The target is a Trm112 family protein from a Thermoproteota archaeon.

Target sequence: MKFRLLDVLVCPKCNGYPLVLLNYTTETIETQKKPRAVLCKKFCGMKGKSPSKVDLNDCETCLSIEVVAGELVCKSCGARYGIYKGVPSFLIG

The starting design is a 76-residue minibinder: NNEESSFSRRHRARFDRMRRRLKELRRRHPDASVLERFYERVLEVLEDLDDDDAEEFMKEAAVIFEEIIEAIERQQ

The predicted pose of the binder on its target:
């Protein structure tokens, strides 16, 4: 999964936002994409801060990274959701 | 056109098919209701992106949604 997906992910259990990544691993991928504007609207998952505080270089780096394993954690309720082979699992809180 | 972007109009049939698919999945797997919420938030973000970024984000989100749907269906 891309870090930018955190911009849209809400905790399935309590609707908490944003979810944060912990204990994750990544792979760098080739990309020919250069973003024309900051990609995220509400939360930059890669930098852990407001999109108003990131630039296009941050977003270019974001597009070159795949999160392949880790945990999505809701700070509001403490629920944890594993990432397996790049896919988050929301079936059990 | 009230609140629908030109991007959303061009892809309306695709978005409607996915909504129906996610609704049917939720009927068989009630815990899959989260995918409907995530899908609607994706559509909201797409309204604010330019066409090139919107196309790319839609493709990336679709890959993840298909993999989650397939994983849920395999658990039967």
């Amino acid at each position: 999964m891309k870090f930018r997906l955190l911009d849209v992910l809400v905790c399935p259990k309590c609707n908490g936002y944003p979810l944060v990544l912990l204990n994750y691993t990544t792979e760098t991928i080739e990309t020919q994409k250069k973003p024309r504007a900051v990609l995220c609207k509400k939360f930059c998952g890669m930098k852990g801060k407001s999109p108003s505080k990131v630039d296009l270089n941050d977003c270019e780096t974001c597009l070159s990274i795949e999160v392949v394993a880790g945990e999505l954690v809701c700070k509001s309720c403490g629920a944890r959701y594993g990432i397996y082979k790049g896919v988050p699992s929301f079936l059990i809180g | 056109n009230n609140e629908e972007s030109s991007f959303s109009r061009r892809h309306r049939a695709r978005f409607d098919r996915m909504r129906r698919r996610l609704k049917e999945l939720r009927r068989r797997h009630p815990d899959a209701s989260v995918l409907e919420r995530f899908y609607e938030r994706v559509l909201e973000v797409l309204e604010d992106l330019d066409d090139d970024d919107a196309e790319e984000f839609m493709k990336e989100a679709a890959v993840i949604f298909e993999e989650i749907i397939e994983a849920i269906e395999r658990q039967q």

The site takes in a short target helix carrying R4, L5, D7 and V8, the loop that follows through V10, P12 and N15, and a second loop from V87 to I92. Charged target residues, including K2, K33, R36, K41 and K42, lie nearby. The binder faces this surface with helices 3 and 4.

All structures and binding effects described here are computed predictions, not measurements. Every mutation is in the binder, and each mutant is compared with the parent, the best design so far.

What does E67A do in helix 4?

Result: It is predicted to be neutral, and the parent stays. Glutamate rests against target V87, whereas alanine meets target F90. Binder E56 also loses its salt bridge to target K33, so neither that pairing nor the long side chain at 67 appears essential.

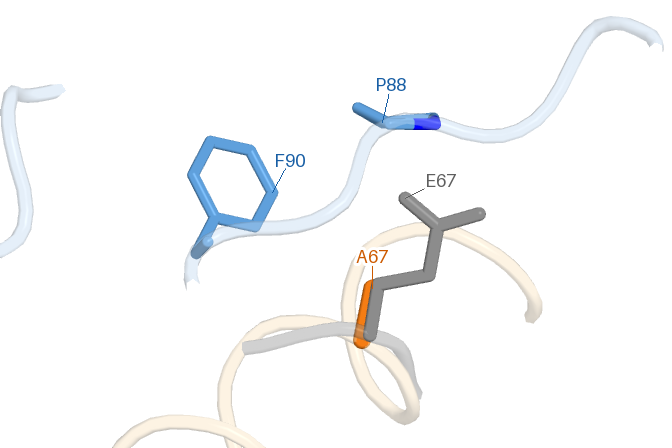
E67A near target P88 and F90, with the old binder overlaid on the new pose, the old side chain gray, the new one orange and target residues blue. Only one of the repeated predictions is pictured each time, with dashes for its possible hydrogen bonds; a bond that most other predictions lack is treated as absent in the text.

How does D48W+F57V fare?

Result: The pair is predicted to be strongly deleterious and is dropped. In the parent, D48 of helix 3 only grazes target K41, while F57 of helix 4 lies against target R4 and V8. The mutant has no reliable modelled placement. Valine offers much less surface than phenylalanine, but the two mutations cannot be judged separately here.

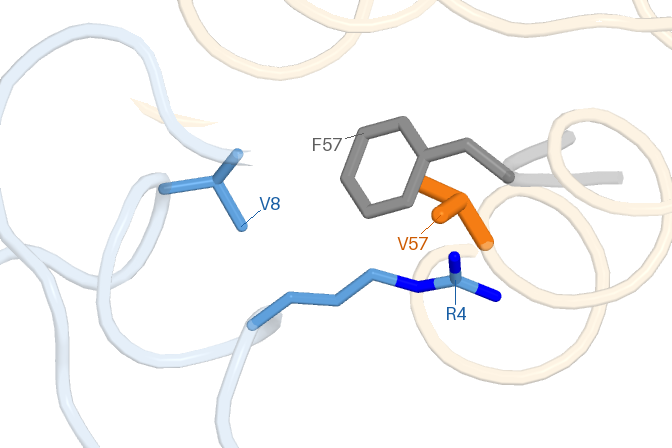
F57V beside target R4 and V8.

What happens with L49V, in the loop between helices 3 and 4?

Result: This mutation is expected to reduce affinity and is not kept. Leucine makes only glancing contact with target R4 and L39, and the mutant's position is uncertain. Such light contact explains little; a shorter, beta-branched residue may alter the loop's shape.

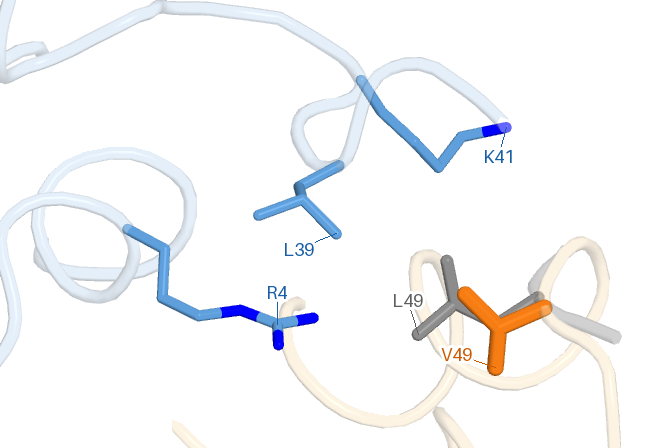
L49V with target R4, L39 and K41.

What is the effect of F38Y+D50K?

Result: The combination is predicted to be harmful, so the parent stands. F38 in helix 3 sits on target L9 and V10, and loop residue D50 brushes target R36. No dependable binding arrangement emerges for the mutant. A hydroxyl on a nonpolar patch could be costly, as could a lysine near an arginine, but neither is tested alone.

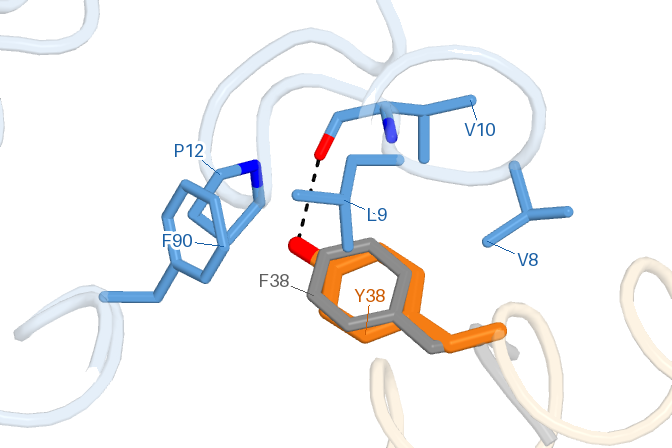
F38Y among target V8, L9, V10, P12 and F90.

How does F57I compare with the parent?

Result: A large drop in affinity is expected, and the mutant is set aside. Phenylalanine covers target R4 and V8; with isoleucine, the binder cannot be placed with confidence. Hydrophobicity alone is apparently not enough, and the reach and flat face of the ring probably matter.

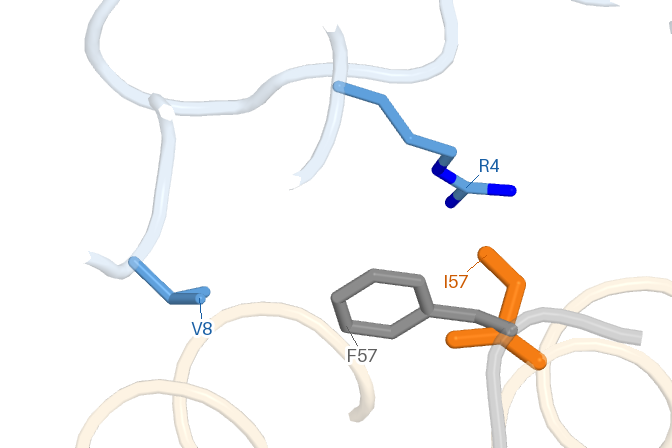
F57I, overlaid on the earlier design's pose, beside target R4 and V8.

What follows from E60Q in helix 4?

Result: The change is predicted to be harmless but brings no gain, so E60 stays. Glutamate lies against target K2. Glutamine keeps that contact, adds target M1 and L5, and hydrogen-bonds to the target's K2 backbone and E66. Elsewhere, binder E67 meets target F90 and binder E56 loses its salt bridge to target K33. The charge at 60 seems dispensable.

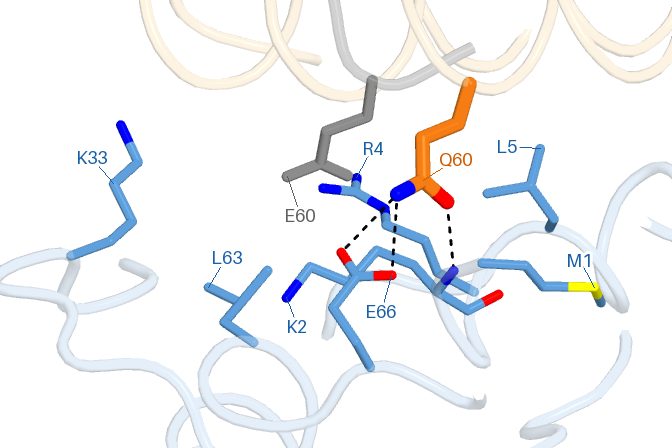
E60Q with target residues including M1, K2, L5 and E66.

What comes of F57H+I68V?

Result: These mutations are predicted to be very harmful together and are discarded. Histidine puts a smaller, polar ring where F57 meets target R4 and V8, and valine shortens a helix 4 residue that scarcely reaches target P88. The complex is too uncertain to show new contacts. The outcome fits a need for phenylalanine at 57, though I68V may contribute.

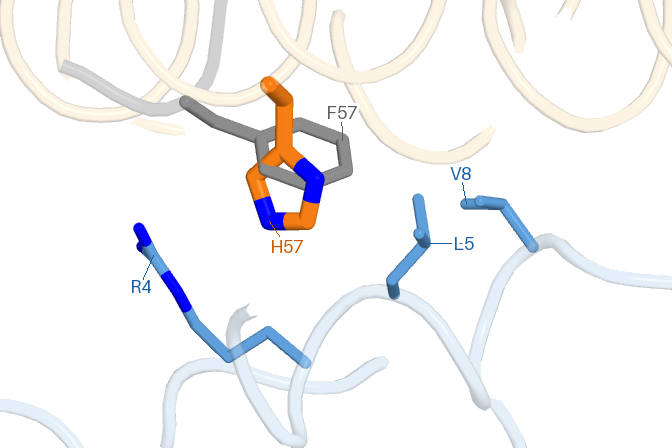
F57H near target R4, L5 and V8.

And E60N?

Result: Asparagine is predicted to be deleterious and is not adopted. The parent's glutamate contacts target K2, but the mutant yields no trustworthy arrangement. Glutamine removes the same charge without penalty, so asparagine's shorter reach or poorer fit to a helix is the likelier cause.

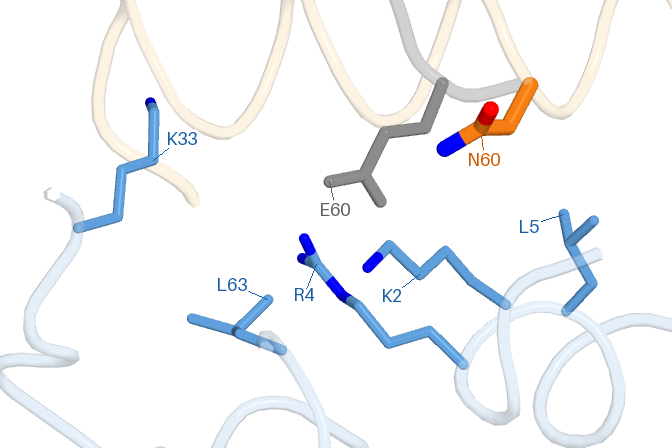
E60N near target K2, R4 and L5.

What does R41V do in helix 3?

Result: It is expected to reduce affinity sharply, and R41 stays. Arginine lies across target V8 and V10, although its charge is close to that of target K42. Valine removes that possible repulsion, yet the binder has no well-defined placement. Arginine's long aliphatic stem and polar tip probably give more than the like charge costs.

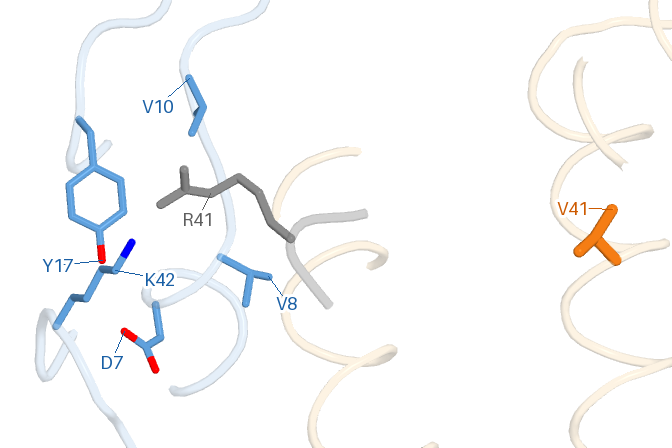
R41V, overlaid on the earlier design's pose, with target D7, V8, V10, Y17 and K42.

How does F57E fare?

Result: It is predicted to be highly deleterious and is rejected. Glutamate might in principle pair with target R4, but the mutant's position is unresolved. A charged side chain seems a poor substitute for a ring that covers both the stem of target R4 and nonpolar V8.

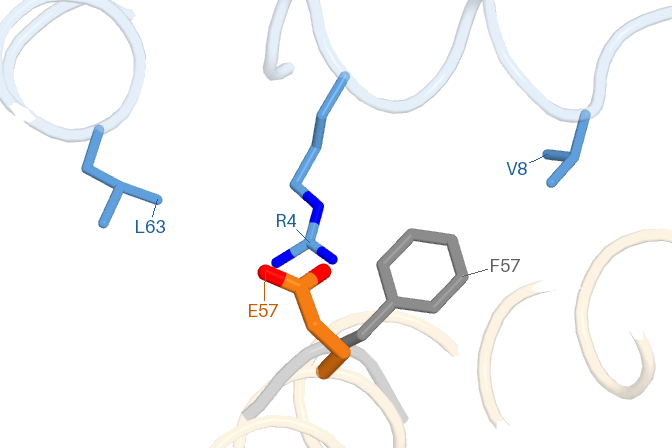
F57E with target R4, V8 and L63.

What about I72L, late in helix 4?

Result: The predicted effect is neutral, leaving the parent in place. Isoleucine only skims target L91, and leucine makes no consistent target contact. This position appears to lie at the margin of the interface.

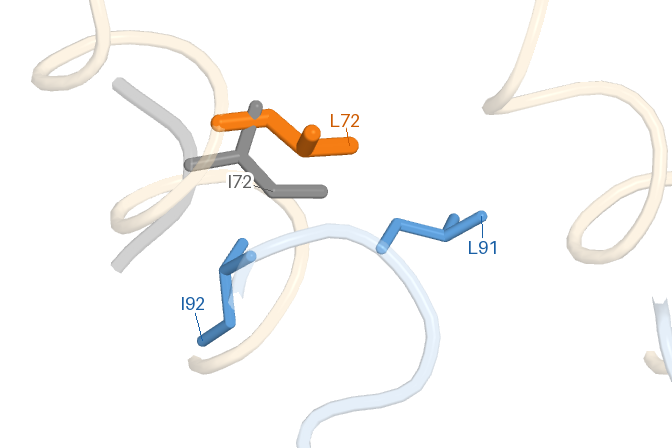
I72L near target L91 and I92.

What happens with D48S?

Result: Serine is expected to enhance affinity, and this mutant becomes the parent. Both aspartate and serine have only marginal contact with target K41, so the contacts do not explain the gain. Removing a charge from the binder's acidic stretch around 48 might help, but that is conjecture.

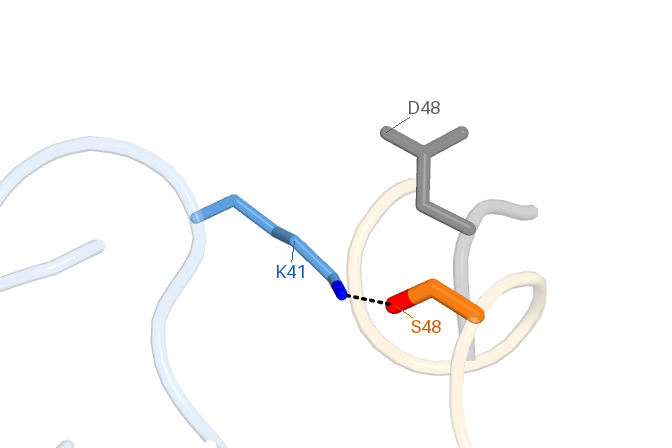
D48S beside target K41.

What is the effect of I64L, in the middle of helix 4?

Result: The swap is predicted to be severely harmful and is not kept. Isoleucine fits against target L5, V87 and P88; leucine retains L5 and P88 but loses V87. Binder F57 picks up target L5 and binder I68 picks up target V87, while binder R37 loses its hydrogen bond to target N15. These modest shifts hardly account for so large a loss, but the patch seems sensitive to where a side chain branches.

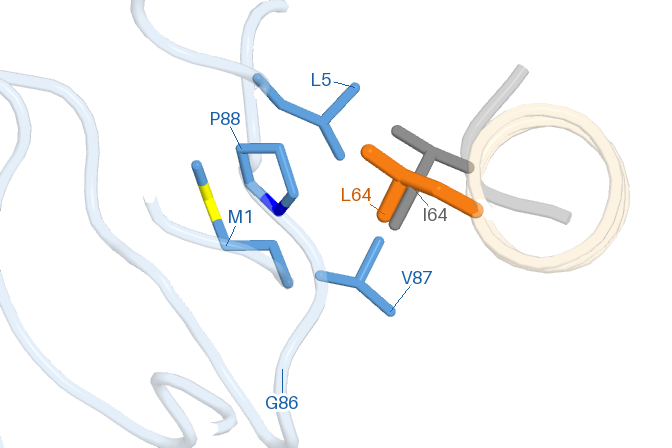
I64L among target L5, V87 and P88.

How does F57K+I72M compare?

Result: Lower affinity is expected, and the parent is retained. F57 contacts target R4 in this parent. Lysine contacts the target's R4 and V8, forms a salt bridge with its D7 and hydrogen-bonds to its L39 backbone. Position 72 has no lasting target contact with either residue.

The binder also shifts. Its F38 takes over target P12 from V34, its R37 loses the hydrogen bond to target N15, and its R41 leaves target V8 for N15. The new polar contacts apparently do not repay this rearrangement, although I72M may share the blame.

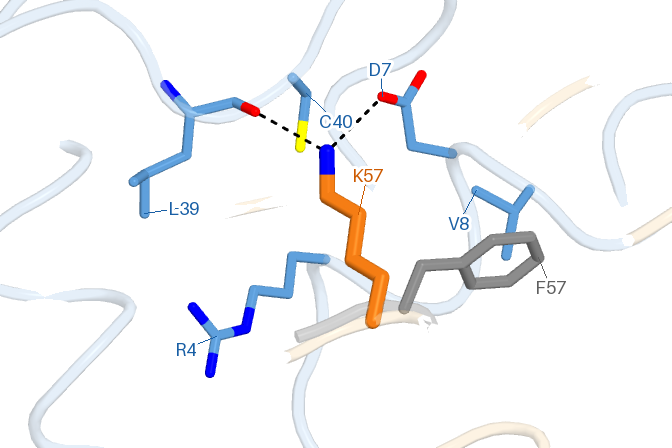
F57K with target R4, D7, V8 and L39, the old binder overlaid on the new pose.

What does I68Y do?

Result: Tyrosine is predicted to be beneficial and is carried forward alongside D48S. Isoleucine contacts target F90. Tyrosine keeps that contact, extends to target P12 and hydrogen-bonds to the backbone of target V10. It probably helps by spanning the two target loops, with a ring for nonpolar surface and a hydroxyl for exposed backbone.

Helix 3 adjusts too. Binder S33 replaces R37 in hydrogen bonding to target N15, binder V34 gains target V10, and binder F38 moves from target L9 and V10 to V8.

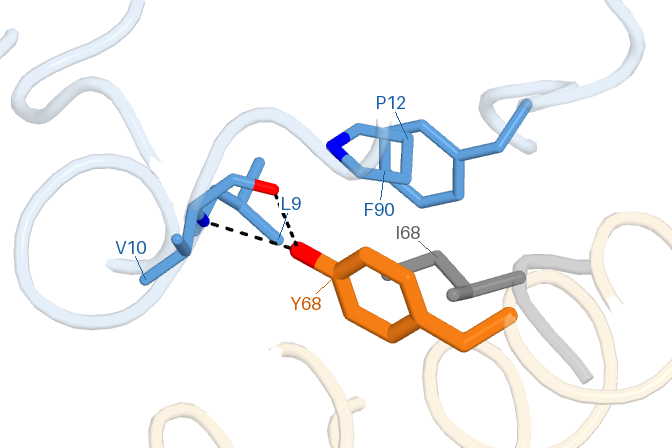
I68Y with target L9, V10, P12 and F90, the old binder overlaid on the new pose.

What comes of F7L+V34H?

Result: The pair is predicted to be helpful, and both mutations join the parent. Position 7, in a loop, has no regular target contact before or after. In helix 3, histidine keeps valine's contacts with target V10 and P12 and adds a hydrogen bond to target N15 through its own backbone. Binder Q75 loses a hydrogen bond to the target F90 backbone. V34H is the more direct explanation, but no mutant separates it from F7L.

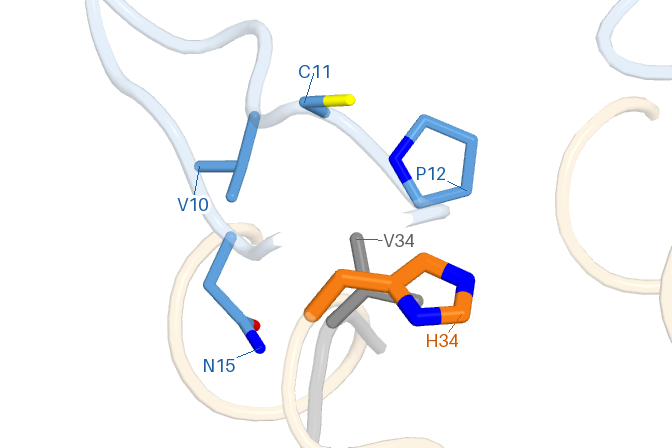
V34H with target V10, C11, P12 and N15.

How does A71W fare in helix 4?

Result: Tryptophan is expected to reduce affinity, so alanine stays. Alanine sits against target F90 and L91, and tryptophan also reaches target P12 and K13. Binder H34 gains a hydrogen bond to the target P12 backbone, and binder Y68 meets target L9. However, binder R41 now touches target Y17 and loses its salt bridge and hydrogen bond to target D7. The bulky ring may tilt the binder, adding contact locally at the expense of a distant anchor.

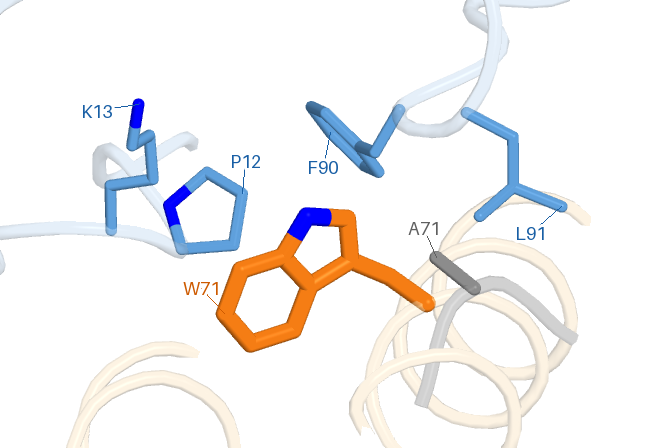
A71W among target P12, K13, F90 and L91.

What happens with R74L, near the end of helix 4?

Result: It is predicted to be neutral and is not carried forward. Arginine and leucine both rest on target L91, suggesting that an aliphatic surface is enough there. Binder D50 loses its salt bridge to target R36 with no evident net cost.

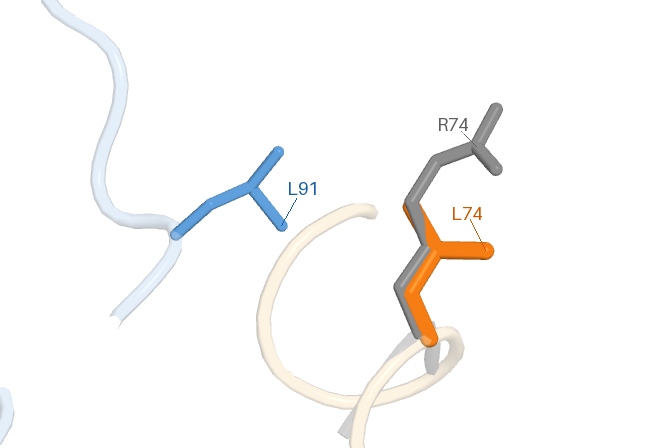
R74L beside target L91.

The best design overall carries F7L+V34H+D48S+I68Y. It is predicted to bind far better than the starting design, with a confidently modelled interface.

Final sequence: NNEESSLSRRHRARFDRMRRRLKELRRRHPDASHLERFYERVLEVLESLDDDDAEEFMKEAAVIFEEYIEAIERQQ

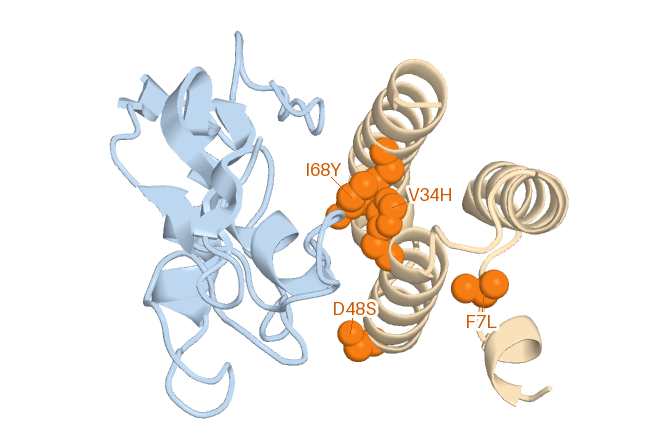
The final complex, with the target pale blue, the binder pale orange and the side chains that differ from the start as orange spheres.

For this target, the predictions favor precisely shaped nonpolar side chains along helix 4: phenylalanine at 57 over target R4, L5 and V8, and isoleucine at 64 against target L5, L9 and P88. They favor tyrosine at 68, joining target P12 and F90 while bonding to the V10 backbone, and alanine over tryptophan at 71.

In helix 3, they favor a long arginine at 41, which covers target V8 and pairs with target D7 in the final model, where binder F38 and V42 also meet V8. Histidine at 34, beside target P12 and N15, has support only together with F7L. Serine at 48 and leucine at 49 are preferred for reasons the contacts leave open. Position 60 does best with the length of glutamate or glutamine near target K2, while 67, 72 and 74 tolerate the single mutations tried.

The predictions argue against replacing F57, shortening R41, L49 or E60, and treating leucine as equivalent to I64. They also discourage adding bulk or polar contacts where doing so displaces the existing fit.